# Substitutions in an antibody Fv modelled against an ABM domain-containing protein

The target was an ABM domain-containing protein from Alphaproteobacteria, with this sequence: MYFCLSKVEFESKKSMEVLSSYSDTLAKEKGDELGILMRYRVDISENTGIVVFIYENKKDFEKHYNESIKESIDMLKTQGHWIQLNHGDIKSFTVNNNKIKLDFIDQ

The starting Fv, with heavy (HC) and light (LC) chains each numbered sequentially, was: VH: EVQLQQSGPELVKPGASVKVSCKASGYTLTFFPMYWVKQSHGKSLEWIGYIFPYFFFDSYNQKFKGKATLTVDKSSSTAFMHLNSLTSEDSAVYYCARGDPPDALGMVYWGQGTSVTVSS VL: DIVLTQSPASLAVSLGQRATISCKASQSSSDGAVMYMNWYQQKPGQPPKLLIYADDDRASAIPARFSGSGSGTDFTLNIHPVQEEDAATYYCQQIGVFSMTFGGGTKLEIK

Backbone model:
């Protein structure tokens, strides 16, 4: 599995609210087409958010990057936002089972 | 400087179609939502729909579904609104306007308007 | 869909007095989506001009005599002191990521 983290400092709280709403909807409606297995978003301050993406493999990340993320970086910078992208192979994955159950699909 | 330049006035017959253009300059058209607004003579503003090319979104006012079709040509930096099956109720001024996320999608930049007159 | 009701439909105000324009939404957002109230001024033969965005923030270069207030379903545009150039039609707009609506407009005349 492959991991990508996008951290964005928005120029304003309103920009964060608007653009995050579009981004959440894009992921819901086209996330599978873009090769995204899992996504979640965290608001770490009133103007800073983090989005995490999980992919089956690096090739799916590269597809998502080339078709969407690369242009979003340009869009965000053009509007005066700051963005940092970090990505890599997932080498370890642990679930502590007291509160969470994972159901694996055998196919 | 940001500018939205719309196509000129249209005088058309009932049942015809019209395509209104909105050429954007001074910014990257695909990075902002483009709205289309109708204003009939002496009446209020009505939202028609919008297209936000980067996010692959479009949305229409239910009243205009089937009447209006919004498209964008990235290479010419031009947004288009196609109106079909025109009737006298479609006679209006039509505006394009850019929504700005920093201004709560407030529309600072408007086209000059395109008058469409449907007469027999 | 949200319906915006502006009142009054027309208003005549003397120079230097206060003009108060009301905009009432039929409902507040019920799905947790962020919605904003914006205000526009429109003069004959011109496109609308943004005055107020996000309920109470003035757009660039808009004089302080224009102010917005309100929350939930009830919003107000105030113009004080009214000047001759303020003769226009004023529209409220509620807007979110997926949709918007305009109020019916309020025509302001100067006595």
């Amino acid at each position: 599995m492959y991991f990508c983290l996008s951290k964005v400092e928005f120029e304003s709280k309103k920009s964060m609210e608007v653009l995050s709403s579009y981004s959440d909807t894009l992921a819901k409606e086209k996330g599978d087409e873009l090769g995204i297995l899992m996504r979640y978003r965290v608001d770490i301050s009133e103007n800073t958010g983090i989005v995490v993406f999980i992919y089956e493999n690096k090739k799916d990340f590269e597809k998502h990057y080339n078709e969407s993320i690369k242009e979003s970086i340009d869009m965000l910078k053009t509007q005066g936002h700051w963005i940092q992208l970090n990505h890599g192979d997932i080498k370890s994955f642990t679930v502590n089972n007291n509160k969470i159950k994972l159901d694996f699909i055998d196919q | 400087e940001v500018q939205l330049q719309q196509s000129g006035p249209e005088l058309v017959k009932p049942g015809a179609s019209v395509k209104v253009s909105c050429k954007a300059s001074g910014y990257t058209l695909t990075f902002f939502p483009m709205y289309w607004v109708k204003q009939s003579h002496g009446k209020s503003l009505e939202w028609i729909g919008y297209i936000f090319p980067y996010f692959f979104f479009d949305s229409y006012n239910q009243k205009f579904k089937g009447k209006a079709t919004l498209t964008v040509d990235k290479s010419s930096s031009t947004a288009f609104m196609h109106l079909n099956s025109l009737t006298s109720e479609d006679s209006a001024v039509y505006y394009c306007a850019r929504g700005d996320p920093p201004d709560a999608l407030g529309m600072v930049y408007w086209g000059q308007g395109t008058s469409v007159t449907v007469s027999s | 869909d949200i319906v915006l009701t502006q009142s009054p439909a027309s208003l005549a105000v003397s120079l230097g007095q206060r003009a108060t324009i009301s905009c009432k939404a039929s409902q507040s957002s019920s799905d947790g989506a962020v919605m904003y109230m914006n205000w526009y001024q429109q003069k004959p033969g011109q496109p609308p001009k943004l005055l107020i965005y996000a309920d109470d923030d003035r757009a660039s270069a808009i004089p302080a005599r224009f102010s917005g207030s309100g929350s939930g379903t009830d919003f107000t545009l105030n113009i004080h002191p009214v000047q001759e150039e303020d003769a226009a039609t004023y529209y409220c707009q509620q807007i979110g990521v997926f949709s918007m609506t305009f109020g019916g407009g309020t025509k302001l005349e100067i006595k």

All structures and binding effects here are model predictions, and experiments might show something different.

## HC F32L, HC L105F and LC Y53T

In the starting design, HC F32 rested against target Q79, HC L105 against target V18, and LC Y53 against target K14. For the variant replacing all three, predicted binding deteriorated. It could not be placed reliably on the target, so no substitution could be singled out, and the starting design remained the current lead.

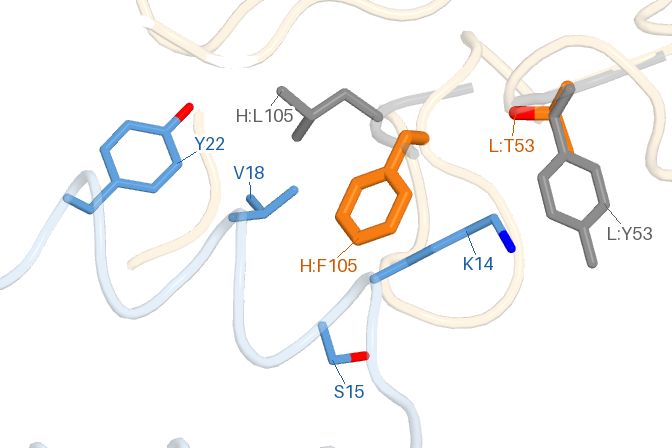
HC L105F and LC Y53T, overlaid on the earlier pose near target K14, V18 and Y22, with old side chains gray, new ones orange and target residues blue. Here and below, any dashes link polar atoms that lie close in one sampled model; the text follows the consensus of the predictions, so the two can differ.

## HC F31W, HC A104E and LC F98W

HC F31 lay across target E71, D74, M75 and T78, with a backbone hydrogen bond to Q79. HC A104 grazed target K14, and LC F98 touched target T25. With all three substitutions, predicted affinity stayed about level, and the variant was set aside.

HC W31 added a hydrogen bond to target E71, LC W98 still met T25, and HC E104 found no lasting partner. The salt bridge from HC K74 to target E71 disappeared, so gains and losses may have cancelled.

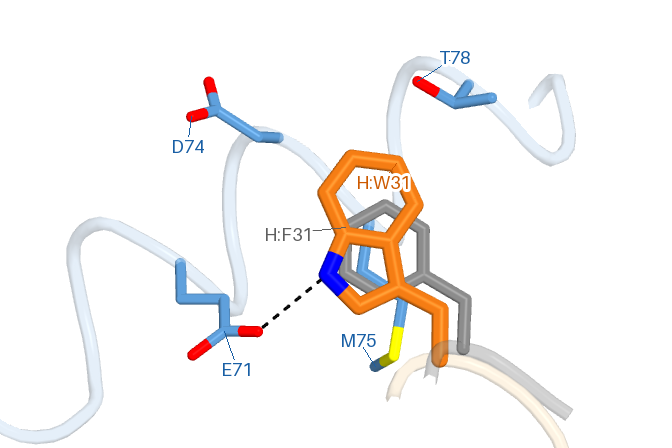
HC F31W beside target E71, D74, M75 and T78.

## HC L105V

This variant shortened the CDR-H3 leucine that contacted target V18. The substitution was expected to leave the complex about as stable as before, and it was not kept. Valine hardly reached V18, and HC P101 lost target V18 and L19, while HC Y50 picked up target Y22. Full contact from HC L105 seemed dispensable.

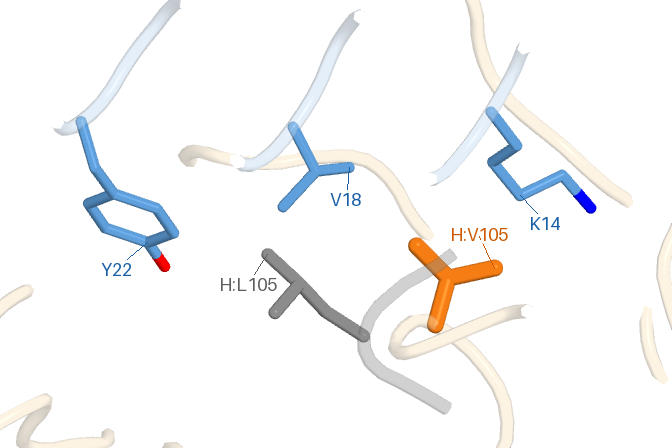
HC L105V near target K14, V18 and Y22.

## HC F57V

HC F57, in CDR-H2, covered target Y22, T25 and L26. The predicted effect of valine on binding was negligible, and the current lead stood. The smaller residue made no persistent contact with the target, which suggested that the ring contributed less than its position implied.

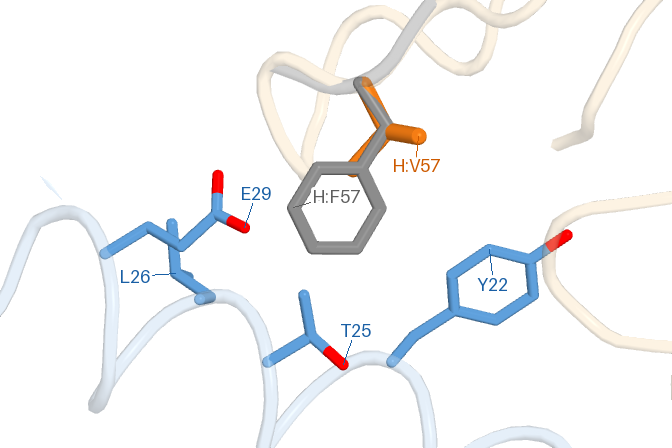
HC F57V near target Y22, T25, L26 and E29.

## HC A104V

HC A104, in CDR-H3, only brushed target K14. With valine there, the model expected binding to hold, and the substitution was dropped. Valine skimmed target S15 instead, while nearby contacts reshuffled, including some lost to target V18 and L19. The extra bulk apparently found no pocket to fill.

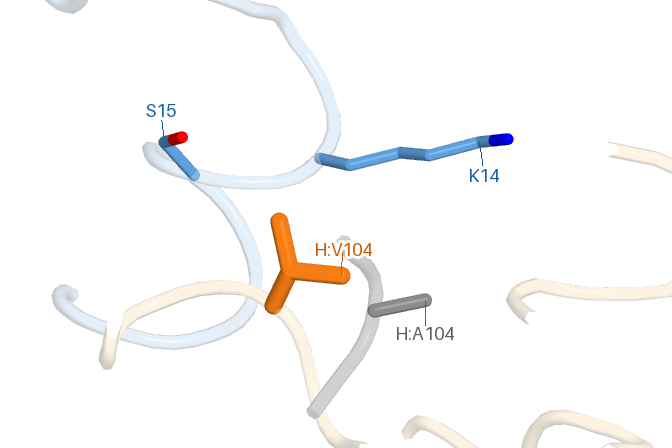
HC A104V near target K14 and S15.

## HC F56N

HC F56 leaned against target K30. Carrying asparagine there, the binder was predicted to track the current lead closely, and did not replace it. The amide scarcely reached K30. Tolerance of so different a side chain suggested a peripheral position.

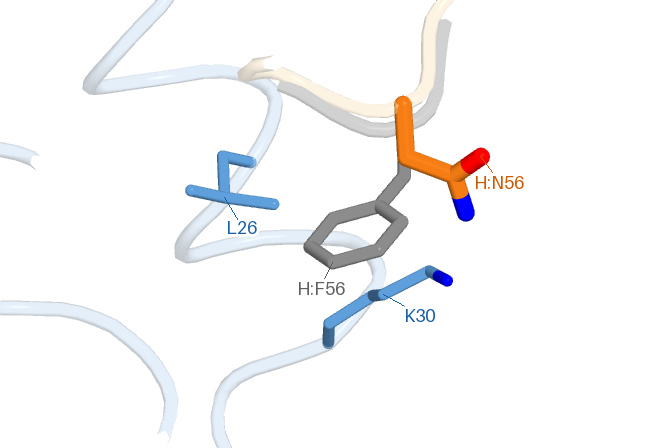
HC F56N near target L26 and K30.

## HC F52L, HC F57W and LC Y36F

HC F52 contacted target Y22 and M75, and HC F57 covered target Y22, T25 and L26. LC Y36 touched target V18 and hydrogen-bonded to E17. For this variant, computed binding deteriorated, and it was discarded.

No dependable pose emerged. Phenylalanine lacks the hydroxyl that tyrosine could offer target E17, but reshaping two CDR-H2 side chains near Y22 could equally have been responsible.

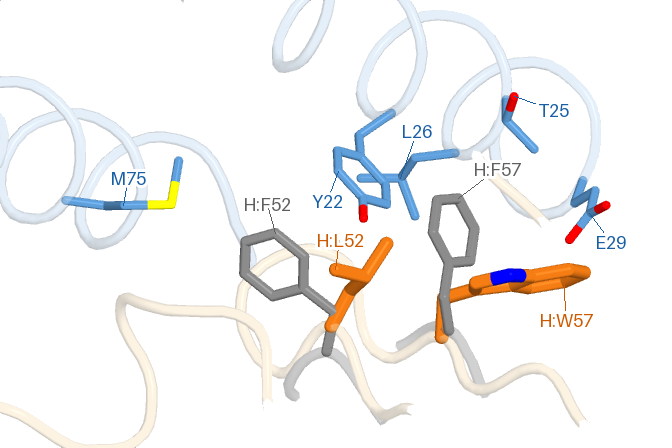
HC F57W and HC F52L, overlaid on the earlier pose near target Y22, T25, L26, E29 and M75.

## HC F31W alone

This variant changed only the CDR-H1 phenylalanine lying across target E71, D74, M75 and T78. With tryptophan there, predicted affinity increased, and the variant became the current lead.

HC W31 kept contact with target D74, M75 and T78 and hydrogen-bonded to E71, although the HC K74 salt bridge again disappeared. An indole offers both a broad nonpolar face and an NH donor, which probably suited a methionine flanked by acids. In the earlier triple variant, one or both companion substitutions had presumably masked the benefit.

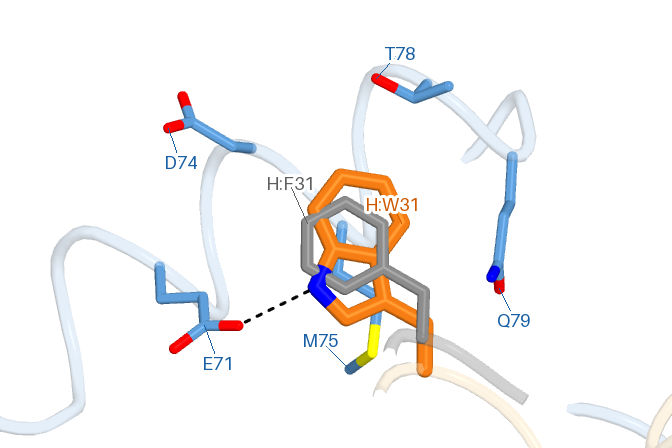
HC F31W beside target E71, D74, M75, T78 and Q79.

## HC Y54I

HC Y54, in CDR-H2, hydrogen-bonded to both the side chain and backbone of target S68 and lay against E71, S72 and M75. Isoleucine was expected to strengthen the complex greatly, and this variant took over as the current lead.

HC I54 gave up those hydrogen bonds and settled against target E71 and M75. Around it, HC F55 gained target L19 while losing L26, HC F56 took up L26, and the HC K74 salt bridge to E71 returned. A compact aliphatic side chain may have let the loop seat better, outweighing the lost polar contacts.

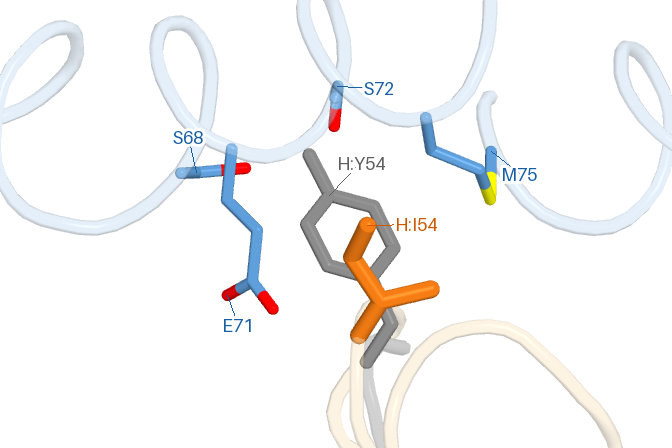
HC Y54I near target S68, E71, S72 and M75.

## HC F52H, HC F56Y and HC F57L

In the current lead, HC F52 touched target Y22, HC F56 touched target L26 and K30, and HC F57 touched target Y22 and T25. The predicted effect of replacing them together was unfavorable, so the variant was not kept.

All three retained their partners, and HC Y56 added a hydrogen bond to the backbone of target E67. Elsewhere, hydrogen bonds from HC Y50 to target Y22 and from HC D103 to target S12 were lost. A more polar ring at HC position 52 may have been costly, but the contacts did not clearly explain the decline.

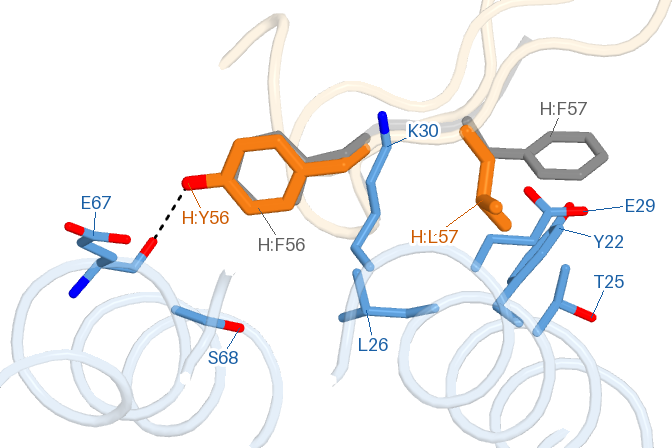
HC F56Y and HC F57L near target Y22, T25, L26, K30 and E67.

## HC F32Y

HC F32 now made only glancing contact with target Q79. With tyrosine, the model expected binding to hold, and the current lead was unchanged. HC Y32 met Q79 more fully and HC W31 regained a backbone hydrogen bond to it, but LC F98 lost target T25, perhaps an even trade.

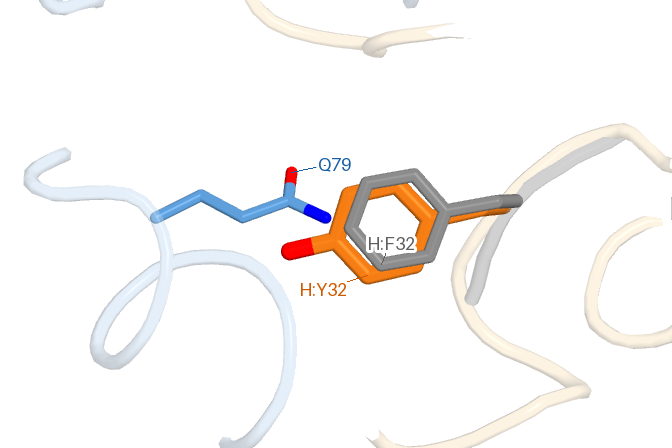
HC F32Y beside target Q79.

## LC V97P

LC V97, in CDR-L3, contacted target V18, S21 and Y22, with a backbone hydrogen bond to Y22. Carrying proline, the binder was predicted to perform much like the current lead, which stayed in place. Proline lost V18 but preserved the rest. Since proline has no backbone NH, the hydrogen bond presumably used its carbonyl.

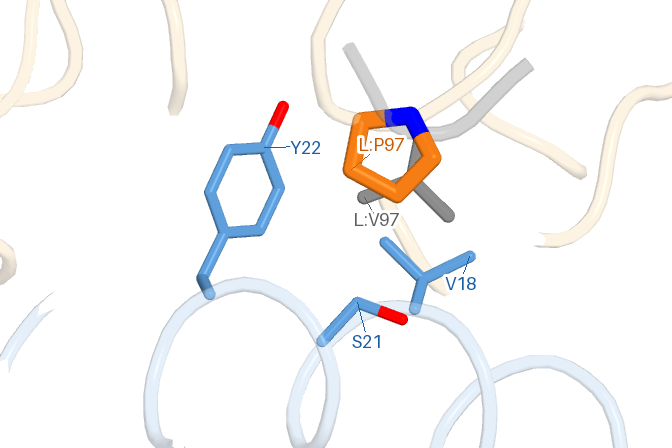
LC V97P beside target V18, S21 and Y22.

## HC F57L, HC P102N and LC V97P

HC F57 contacted target Y22 and T25, HC P102 rested against target Q79, and LC V97 met target V18, S21 and Y22. For this variant, predicted binding improved, and all three substitutions passed into the current lead.

HC L57 kept the same partners, and LC P97 behaved as it had alone. HC N102 touched target S15 and hydrogen-bonded to H81 and the backbone of Q79, while HC P101 recovered target V18 and L19. The asparagine amide, able to donate and accept hydrogen bonds, was a plausible source of the gain, but it was never tested separately.

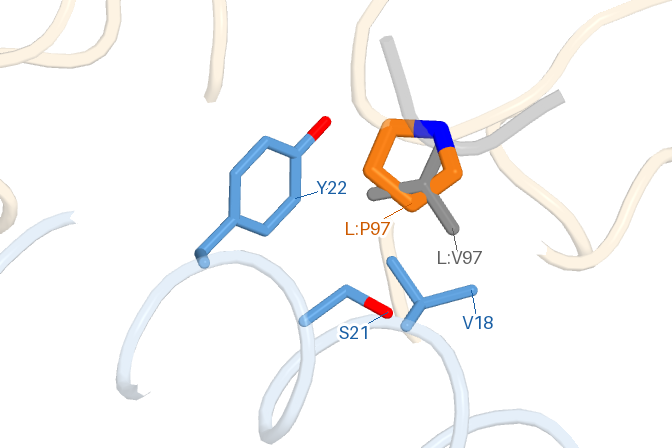
LC V97P beside target V18, S21 and Y22.

## HC F32Y, HC D103G and LC V34F

HC F32 touched target Q79, HC D103 had no stable partner, and LC V34, in CDR-L1, reached only target E17. With these substitutions, predicted affinity increased, making this variant the current lead.

LC F34 spread across target E17, V18 and S21. HC Y32 stayed against Q79, HC W31 regained its backbone bond there, and HC G103 made no steady contact. HC F32Y had been neutral in an earlier background, so broader coverage by the light chain or removal of an unpaired charge seemed likelier explanations, though neither was isolated.

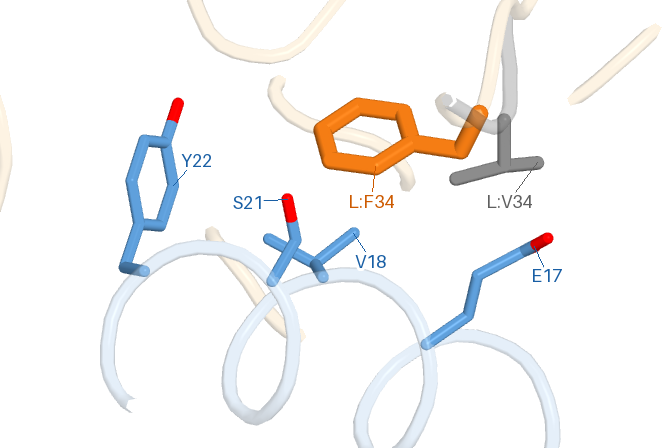
LC V34F beside target E17, V18, S21 and Y22.

## HC F52R, LC F34Y and LC F98Y

These three phenylalanines all faced the same helical stretch: HC F52 at target Y22, LC F34 at target E17, V18 and S21, and LC F98 at target T25. The substitutions were expected to weaken the complex severely, and they were dropped.

The model found no trustworthy pose. Forcing a charged arginine against target Y22 was a reasonable suspect, although the two added hydroxyls could not be excluded.

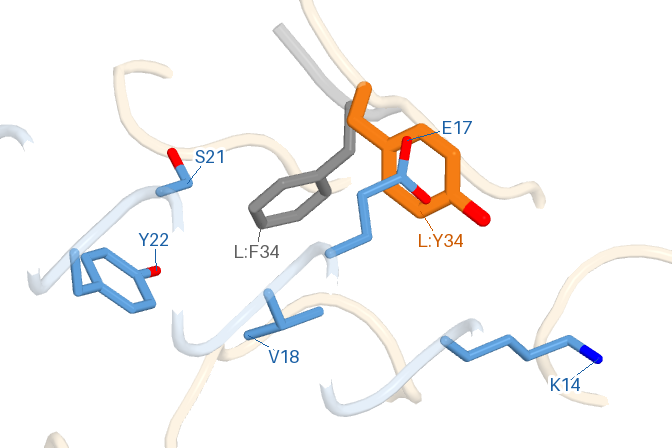
LC F34Y, overlaid on the earlier pose near target K14, E17, V18, S21 and Y22.

## HC W31S, LC Y36Q and LC G96Y

HC W31 covered target E71, D74, M75 and T78 and hydrogen-bonded to E71 and Q79. LC Y36 touched target K14 and hydrogen-bonded to E17, while LC G96 grazed target Y22. The predicted effect on binding was strongly unfavorable, and the current lead stood.

HC S31 still bonded to target E71 and touched M75, but lost D74, T78 and Q79. LC Q36 lost the E17 bond, and LC Y96 found no lasting partner. HC I54 and HC F55 also came away from target M75. Removing two aromatic contacts probably hurt, although their shares could not be separated.

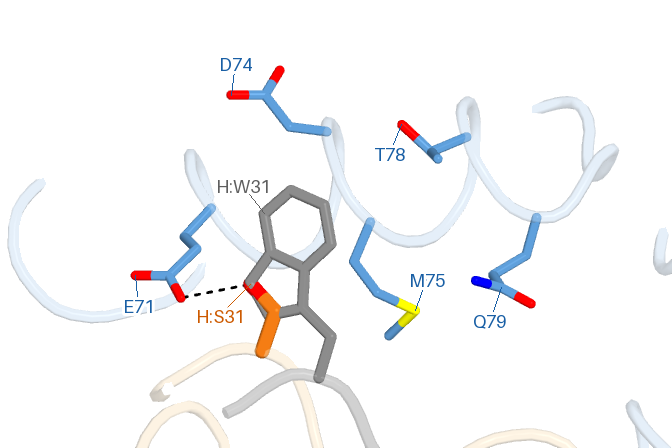
HC W31S near target E71, D74, M75, T78 and Q79.

## HC F55L

HC F55 reached target L19, Y22, S23, L26 and M75, bridging both helical stretches. With leucine, the model expected binding to fall, and the substitution was not kept.

HC L55 retained only Y22, and LC P97 lost its hold on that residue. New hydrogen bonds, from HC Y35 to target Y22 and from the HC I54 backbone to target S68, did not compensate. Leucine, though hydrophobic, apparently lacked the reach and flat surface to fill this site.

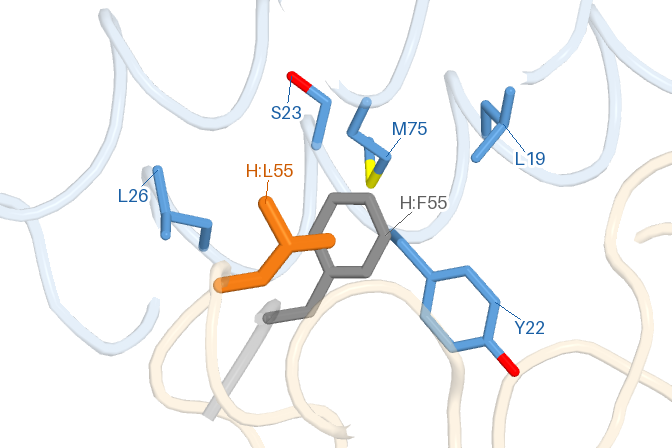
HC F55L near target L19, Y22, S23, L26 and M75.

## The final design

The best design carried HC F31W, F32Y, Y54I, F57L, P102N and D103G, with LC V34F and V97P. It had a confidently modelled interface and was predicted to bind far better than the start.

Its sequence was: VH: EVQLQQSGPELVKPGASVKVSCKASGYTLTWYPMYWVKQSHGKSLEWIGYIFPIFFLDSYNQKFKGKATLTVDKSSSTAFMHLNSLTSEDSAVYYCARGDPNGALGMVYWGQGTSVTVSS VL: DIVLTQSPASLAVSLGQRATISCKASQSSSDGAFMYMNWYQQKPGQPPKLLIYADDDRASAIPARFSGSGSGTDFTLNIHPVQEEDAATYYCQQIGPFSMTFGGGTKLEIK

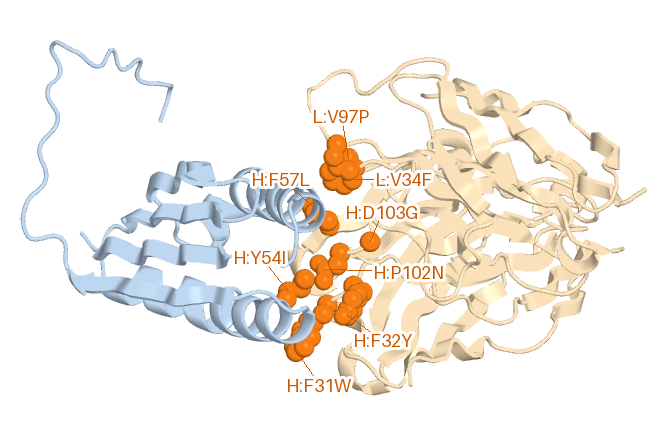
The whole final complex, with the target pale blue, the binder pale orange and side chains differing from the start as orange spheres.

## What the predictions favored for this target

The predictions favored shape-matched hydrophobic coverage of the helical surface around target Y22 and M75. Single substitutions gave the firmest evidence: tryptophan at HC 31, lying across target M75 and bonding to E71; compact isoleucine at HC 54; and phenylalanine at HC 55, spanning target L19, Y22, L26 and M75.

Combined variants gave more tentative support to phenylalanine at LC 34 over target V18 and asparagine at HC 102 beside target Q79 and H81. Polar contacts completed the site, with HC K74 pairing with target E71, LC D57 with target K14, and LC Y36 with target E17. HC 56, 57, 104 and 105 and LC 97 each tolerated a substitution with little predicted change.

The models argued against shrinking HC F55 and, less directly, HC W31. Every variant replacing HC F52 or LC Y36 also fared worse, though always alongside other substitutions. Extra hydrogen bonds were no guarantee of better predicted binding, and the largest gain came from a substitution that gave some up.